# Side-chain recognition between a minibinder and an ABM domain

The target was an ABM domain-containing protein from a Deltaproteobacteria bacterium.

Target sequence: MSVKVAILAMVIGAVPAAPRSGGTTARIARVWNGQVSSARADEYERYLYDNGIKALRRTRGNLGAQMFRRAAGERAYFVVISYWPSEESIRAWAGENLTKTRMLPRDPEFLIDPETEVKHYVIAADER

Starting binder sequence: SLEEHLYKFRSILLDFQNAINMIDYKVRRSGGAISEEEFAEMLREAFEELIRRLEELLRLVEEDERRRREE

A model of the two together, with the target as the first chain:
């Protein structure tokens, strides 16, 4: 690519437009809930980050992922919110049944009474 | 298209992995109360569903190949 073409591309806003924001907007949030014993909460947080959050971010169509944690007595409660351009795009993460929970390989060691279904929400407002 | 078939294949694998992980959860929760026969039945059902979906995907691939030869 010639220097003149490269400079023009930068001026036309290829650099500022290259951000993911303009062409791909999150429209759907998938809200996963889980609970583990408080004694294992730090271990599960690391596991869920390394194998859940990172895997979500590598999944085609994923636009973001957040993990939340709340302690309540002997239990720690986790919420993972993942962001998607459409409900159909979630299939790359959840498989054929979009609302079915995805059980990570070690989730059986940690999760207490895991959800079988996961709720999806249209993002009605997004002020961040 | 080839991309659509690969996407379906990955979905089939994800669903099978999820089924296996759910079986693992049920066995752990049972504290040893699940018999060998019950365990084998759960595995058999997971394998049967996997095979069924793989056979359906193969049929779709073969149909697409036939259609392309006719075009």
């Amino acid at each position: 690519m010639s220097v003149k073409v490269a400079i023009l591309a930068m001026v036309i806003g290829a650099v500022p437009a290259a951000p993911r924001s303009g062409g791909t907007t999150a429209r759907i949030a998938r809200v996963w809930n889980g609970q583990v014993s408080s004694a294992r909460a730090d271990e599960y947080e690391r596991y869920l980050y390394d194998n859940g959050i990172k895997a979500l971010r590598r999944t085609r169509g994923n636009l973001g992922a957040q993990m939340f944690r709340r302690a309540a007595g002997e239990r720690a409660y986790f919420v993972v919110i993942s962001y998607w351009p459409s409900e159909e795009s979630i299939r790359a993460w959840a498989g054929e049944n979009l609302t079915k929970t995805r059980m990570l390989p070690r989730d059986p060691e940690f999760l207490i009474d895991p959800e079988t279904e996961v709720k999806h929400y249209v993002i009605a407002a997004d002020e961040r | 298209s080839l991309e659509e078939h690969l996407y379906k294949f990955r979905s089939i694998l994800l669903d099978f992995q999820n089924a296996i992980n759910m079986i693992d959860y049920k066995v752990r929760r049972s504290g040893g109360a699940i018999s060998e026969e019950e365990f084998a039945e759960m595995l058999r059902e997971a394998f049967e569903e996997l095979i069924r979906r793989l056979e359906e995907l193969l049929r779709l691939v073969e149909e697409d190949e036939r259609r392309r030869r006719e075009e």

Every structure and outcome here was computed, by comparing predicted interfaces, rather than measured.

## 1. D15S, D24K and R53Q

For D15S, D24K and R53Q together, the binding prediction was essentially no change, so the starting design remained the running best. On the binder's first helix, Ser15 kept the aspartate's hydrogen bond to the backbone of target Glu96 without placing a negative charge beside it. Lys24 lay against target Pro108, as Asp24 had. On the second helix, Gln53 still met Glu96 but could not form arginine's salt bridge. Relief of repulsion and loss of attraction may have offset each other.

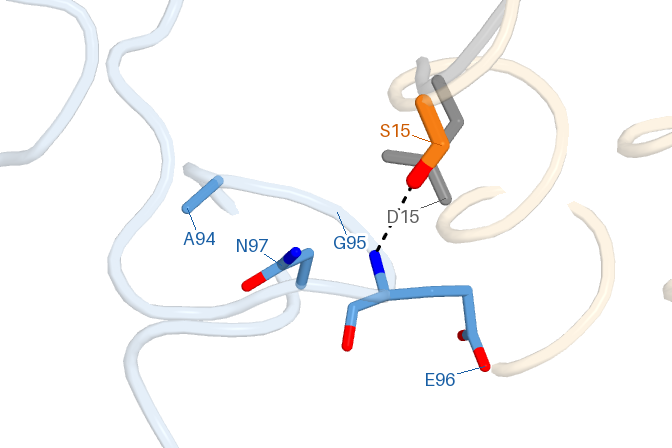
D15S near target Gly95 and Glu96, with the old side chain gray, the new one orange and the target's residues blue. Only one of the repeated predictions is pictured each time, with dashes for its possible hydrogen bonds; the text follows the consensus of the predictions, so the two can differ.

## 2. L14M, D24N and R53V

L14M, D24N and R53V were predicted to be strongly unfavorable and were dropped. The original side chains had met target Trp93, Pro108 and Glu96, respectively. The variant had no reliable placement on the target, so its contacts could not be read, nor any one replacement blamed.

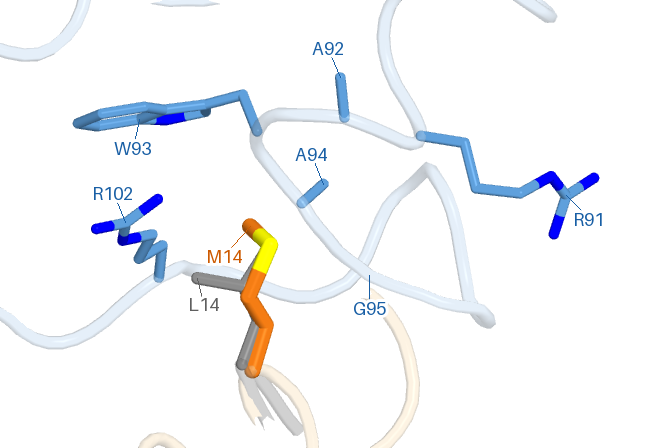
L14M overlaid on the earlier pose, near target Ala92, Trp93 and Arg102.

## 3. L14M

After L14M alone, modelled binding moved downward, and leucine stayed. Binder Leu14 had rested against target Trp93, whereas the methionine variant's position was uncertain. Methionine is also hydrophobic, but it is unbranched and more flexible, and may have held this spot less firmly.

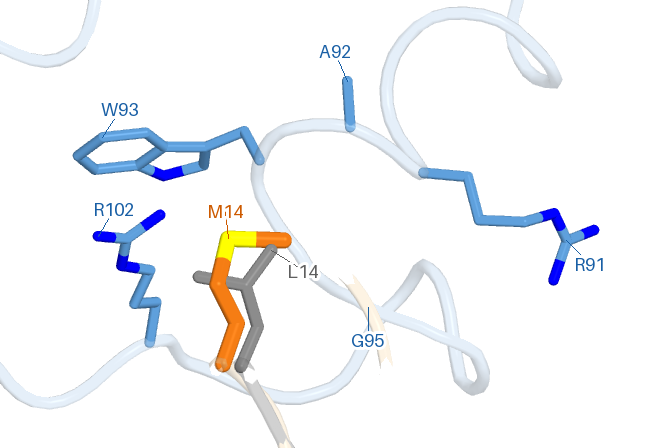
L14M near target Ala92, Trp93 and Arg102.

## 4. L14V, D15N and N21F

The variant carrying L14V, D15N and N21F was predicted to bind far less tightly than the running best and was set aside. It altered the binder's contact with target Trp93 and two residues that hydrogen-bonded to the target backbone, Asp15 at Glu96 and Asn21 at Met103. No dependable complex emerged to separate these effects.

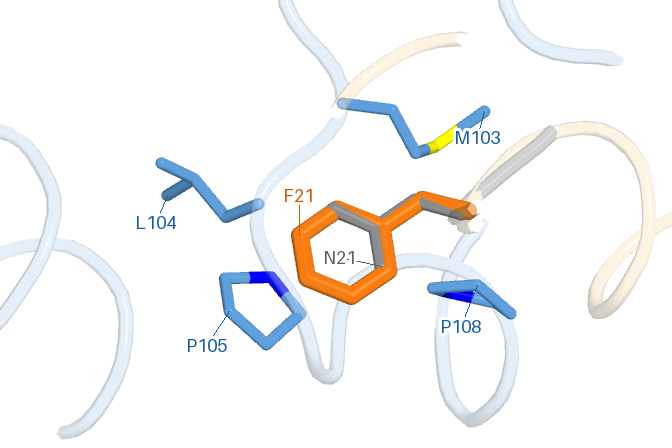
N21F overlaid on the earlier pose, near target Met103, Leu104 and Pro105.

## 5. K8R

In the K8R variant, the computed association was about as strong as in the running best, which stood. Neither side chain at this first-helix position made a lasting target contact, and the positive charge was conserved.

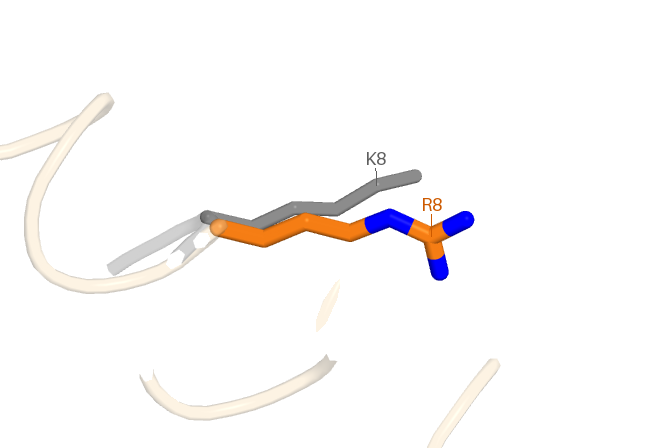
K8R, with no target residue close enough to be drawn.

## 6. Q17E

With Q17E, predicted affinity climbed, and this design became the running best. Binder Gln17 had made no stable contact, and Glu17 only grazed target Pro105. Binder Glu49 also came near the like-charged target Glu96. Neither change explained the gain.

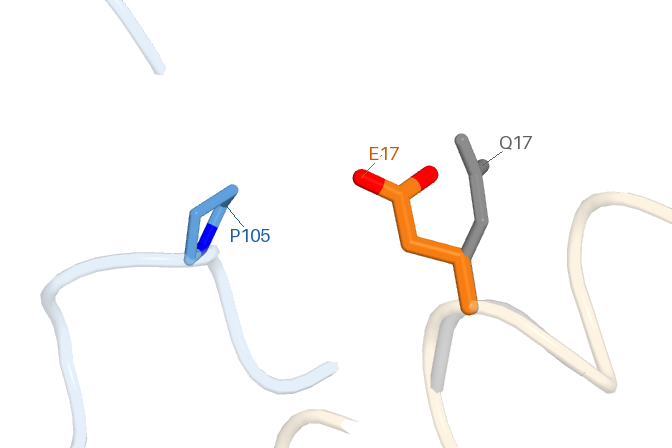
Q17E near target Pro105, with the old binder overlaid on the new pose.

## 7. S11H, E17M and R28D

The binding prediction for S11H, E17M and R28D was a large loss, and none was kept. Binder Ser11 had brushed target Gly95 and Glu96, Glu17 had skimmed Pro105, and Arg28 had lain against Pro108. Histidine might have crowded the first site, or aspartate repelled target Glu109 near the last, but the complex was too uncertain to tell.

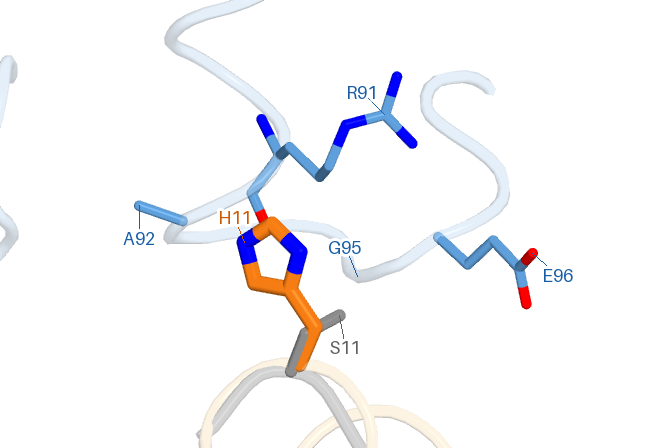
S11H overlaid on the earlier pose, near target Gly95 and Glu96.

## 8. D24I and R28F

D24I with R28F was computed to be unfavorable, leaving the running best in place. Both new side chains met target Pro108, as the old ones had, and Phe28 also reached target Glu109. Far along the helix, binder Tyr7 lost its hydrogen bond to the backbone of target Ala92. Hydrophobic groups can suit a proline ring, but this pair may have shifted the helix at the expense of its other end.

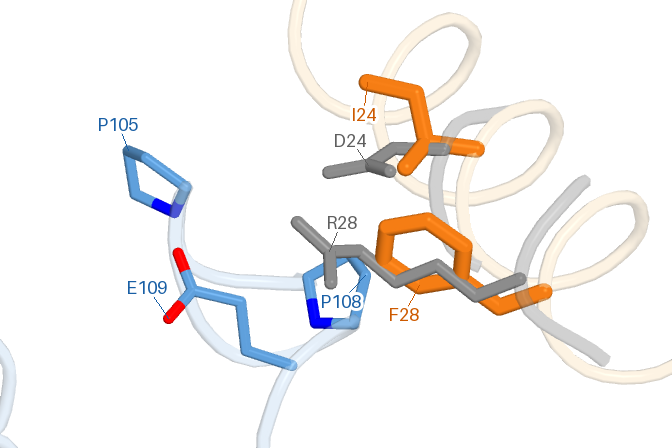
R28F and D24I near target Pro105, Pro108 and Glu109.

## 9. M22W

After M22W, modelled binding moved upward, giving a new running best. Binder Met22 had touched only target Met103. Trp22 kept that contact, spread across target Thr101, Pro114, Glu115 and Thr116, and hydrogen-bonded to the Thr101 backbone. The indole ring offers both a broad face and a hydrogen-bond donor, which probably suited this loop surface. Binder Glu49 also no longer sat near target Glu96.

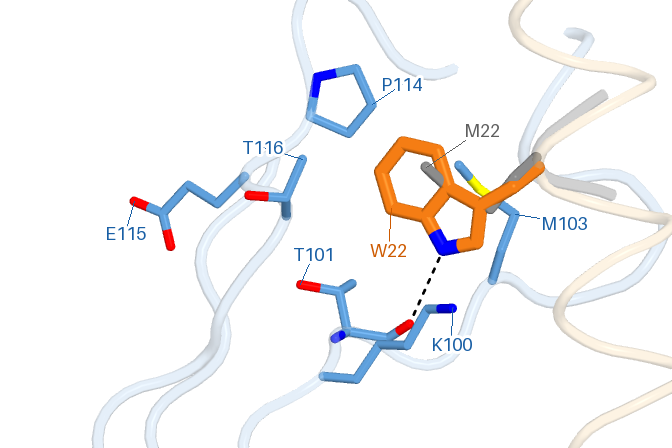
M22W near target Thr101, Met103, Pro114, Glu115 and Thr116.

## 10. K8R, E36K and L58E

The design with K8R, E36K and L58E was predicted to bind more tightly than the running best, and all three were carried forward. None of the new side chains, including the two on the second helix, made a steady target contact. Binder Leu14 even drew back from target Trp93 and Arg102, and binder Tyr25 lost a hydrogen bond to the target Asp113 backbone. The contacts did not account for the improvement.

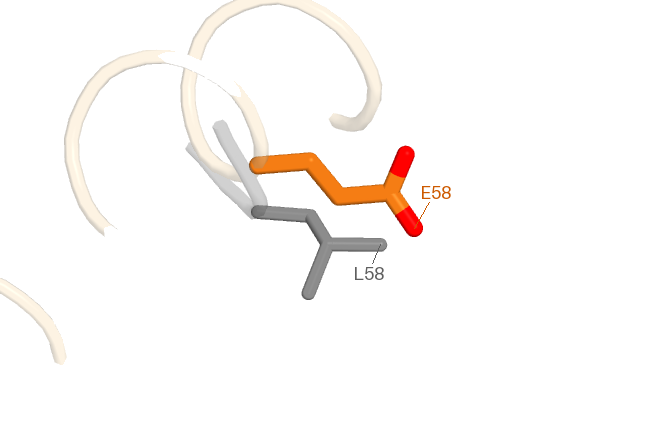
L58E, with no target residue close enough to be drawn.

## 11. L14M

In the L14M variant of this newer design, the computed association was weaker, and leucine was retained. Binder Leu14 had only lightly touched target Arg91, Ala92 and Arg102, while Met14 pressed against Ala92, Trp93 and Arg102. Fuller contact thus brought no benefit, suggesting that side-chain shape mattered more than reach.

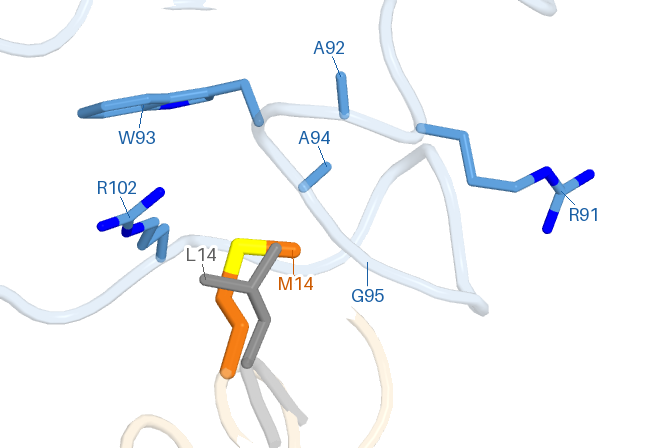
L14M near target Ala92, Trp93 and Arg102.

## 12. I20L

With I20L, predicted affinity was roughly preserved, and the replacement was not adopted. Neither isomer at this first-helix position engaged the target consistently.

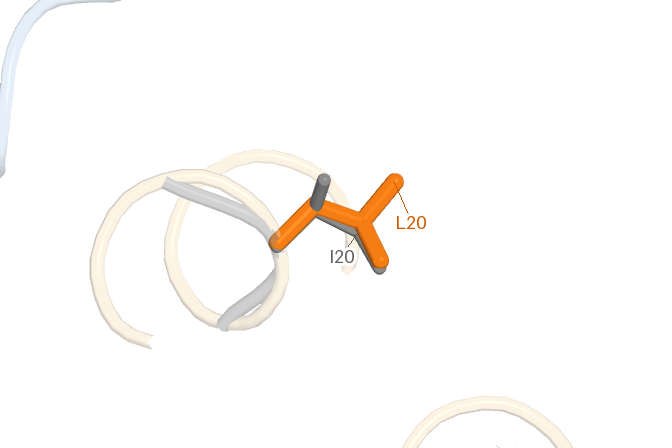
I20L with the old binder overlaid on the new pose and no target residue close enough to be drawn.

## 13. W22M

The binding prediction for W22M was a loss, so tryptophan stayed. Methionine kept only the contact with target Met103, giving up the Thr101 backbone hydrogen bond and the packing on Thr101, Pro114 and Thr116. This reversal supported the reading of design 9.

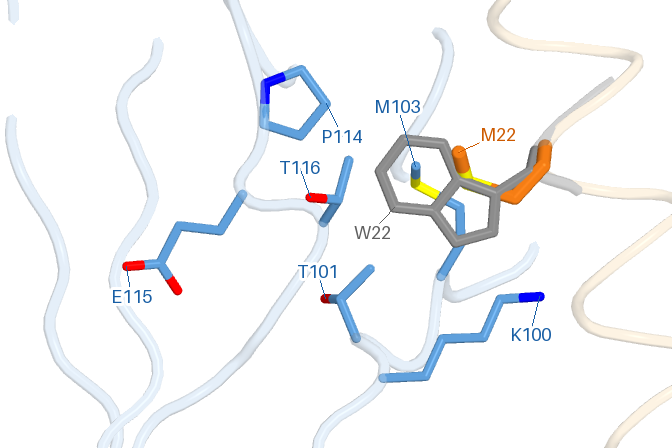
W22M near target Thr101, Met103, Pro114 and Thr116.

## 14. N18K, D24E and Y25N

N18K, D24E and Y25N were computed to be strongly unfavorable and were discarded. Binder Asn18 had hydrogen-bonded to the backbone of target Thr101 and Met103, Asp24 had met Pro108, and Tyr25 had covered Met103, Pro108 and Pro114. Lysine lacks the amide's paired donor and acceptor, and asparagine lacks a ring. Either loss could have mattered, but the variant gave no trustworthy structure.

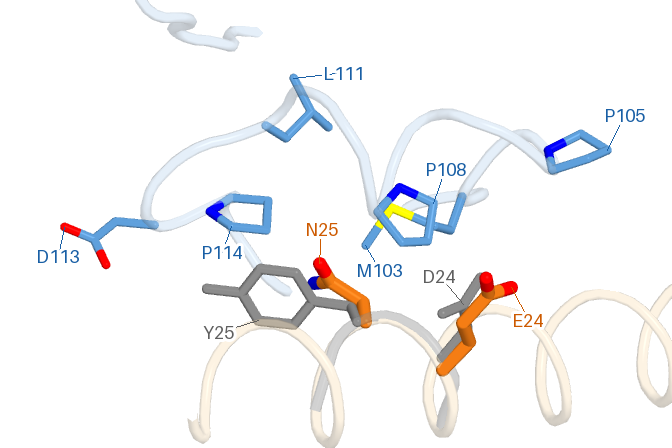
Y25N and D24E overlaid on the earlier pose, near target Met103, Pro108 and Pro114.

## 15. L14A

After L14A, modelled binding moved sharply downward, and the running best stood. Ala14, like leucine, touched the target only lightly. Binder Glu17 gained a salt bridge to target Arg102, while binder Tyr7 lost its hydrogen bond to target Ala92 and binder Arg28 left target Glu109. These scattered changes suggested that leucine's bulk had helped seat the whole helix.

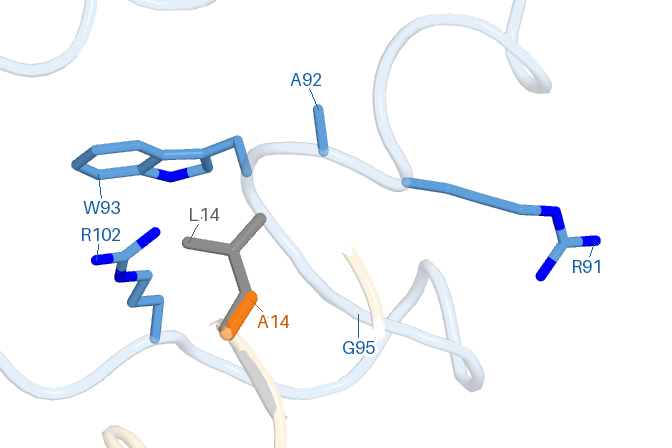
L14A near target Ala92, Trp93 and Arg102, with the old binder overlaid on the new pose.

## 16. E3Q

The E3Q variant was predicted to bind about as tightly as the running best and was not kept. Binder Glu3 had made only a glancing contact with target Arg60, and Gln3 made no steady one. The charge at this end of the helix apparently contributed little.

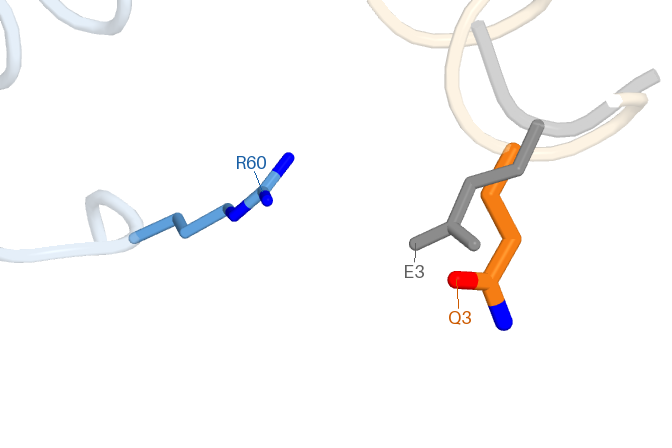
E3Q near target Arg60.

## 17. N21F

In the N21F variant, the computed association was much weaker, so asparagine remained. Phe21 lay across target Met103, Leu104 and Pro105, but could not reproduce Asn21's hydrogen bond to the Met103 backbone. The wider packing probably failed to repay the cost of covering a backbone group without giving it a partner.

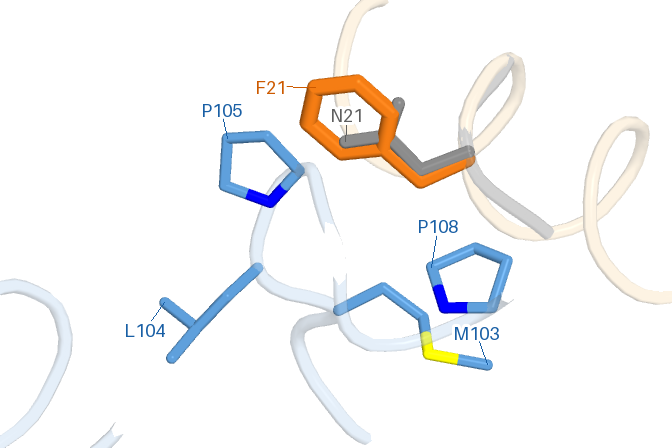
N21F near target Met103, Leu104 and Pro105, with the old binder overlaid on the new pose.

## 18. D15S and A19D

With D15S and A19D, predicted affinity climbed, and both were carried forward. Ser15 kept the hydrogen bond to the target Glu96 backbone while removing a like charge. Asp19 just reached target Lys100, where alanine had made no stable contact. Binder Arg8, though now near the positive target Arg91, formed a salt bridge with Glu96 as binder Arg53 lost its own. Moving a negative charge away from Glu96 and toward Lys100 plausibly helped, but neither replacement was tested alone.

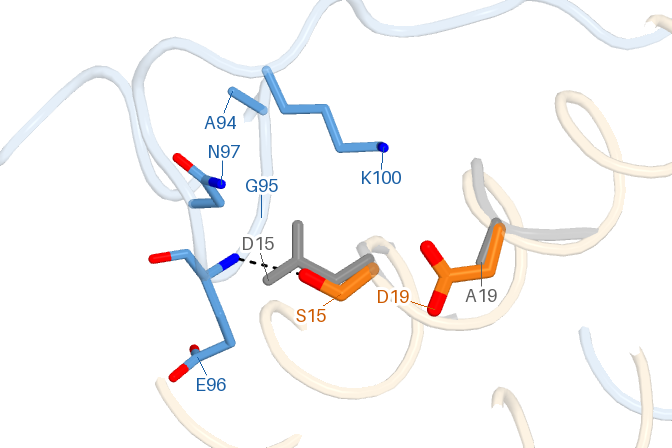
D15S and A19D near target Glu96 and Lys100, with the old binder overlaid on the new pose.

## The resulting binder

Design 18 was the overall best. It carried K8R, D15S, Q17E, A19D, M22W, E36K and L58E, had a confidently modelled interface, and was predicted to bind far better than the starting design.

Final binder sequence: SLEEHLYRFRSILLSFENDINWIDYKVRRSGGAISKEEFAEMLREAFEELIRRLEELERLVEEDERRRREE

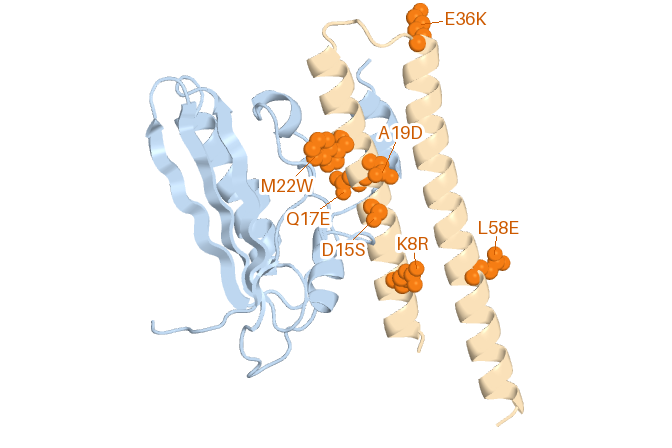
The whole final complex, with the target pale blue, the binder pale orange and side chains that differ from the start as orange spheres.

## What the predictions favor

The predictions favored a first helix that paired polar side chains with the target's backbone: binder Tyr7 with target Ala92, Ser11 and Ser15 with the Gly95–Glu96 stretch, and Asn18 and Asn21 with the Thr101–Met103 stretch. Aromatic binder residues covered the neighboring surface, Trp22 between target Thr101 and Pro114 and Tyr25 over Met103, Pro108 and Pro114. Single replacements most directly supported leucine at binder position 14, asparagine at 21, tryptophan at 22 and, for unclear reasons, glutamate at 17. Near target Glu96, the best design placed a neutral serine and a positive arginine, although their separate contributions were unresolved.

The predictions argued against methionine or alanine at binder position 14, phenylalanine at 21, and the hydrophobic pair tried at 24 and 28. Extra packing was a poor guide when it came at the cost of a backbone hydrogen bond, whereas Trp22 supplied both.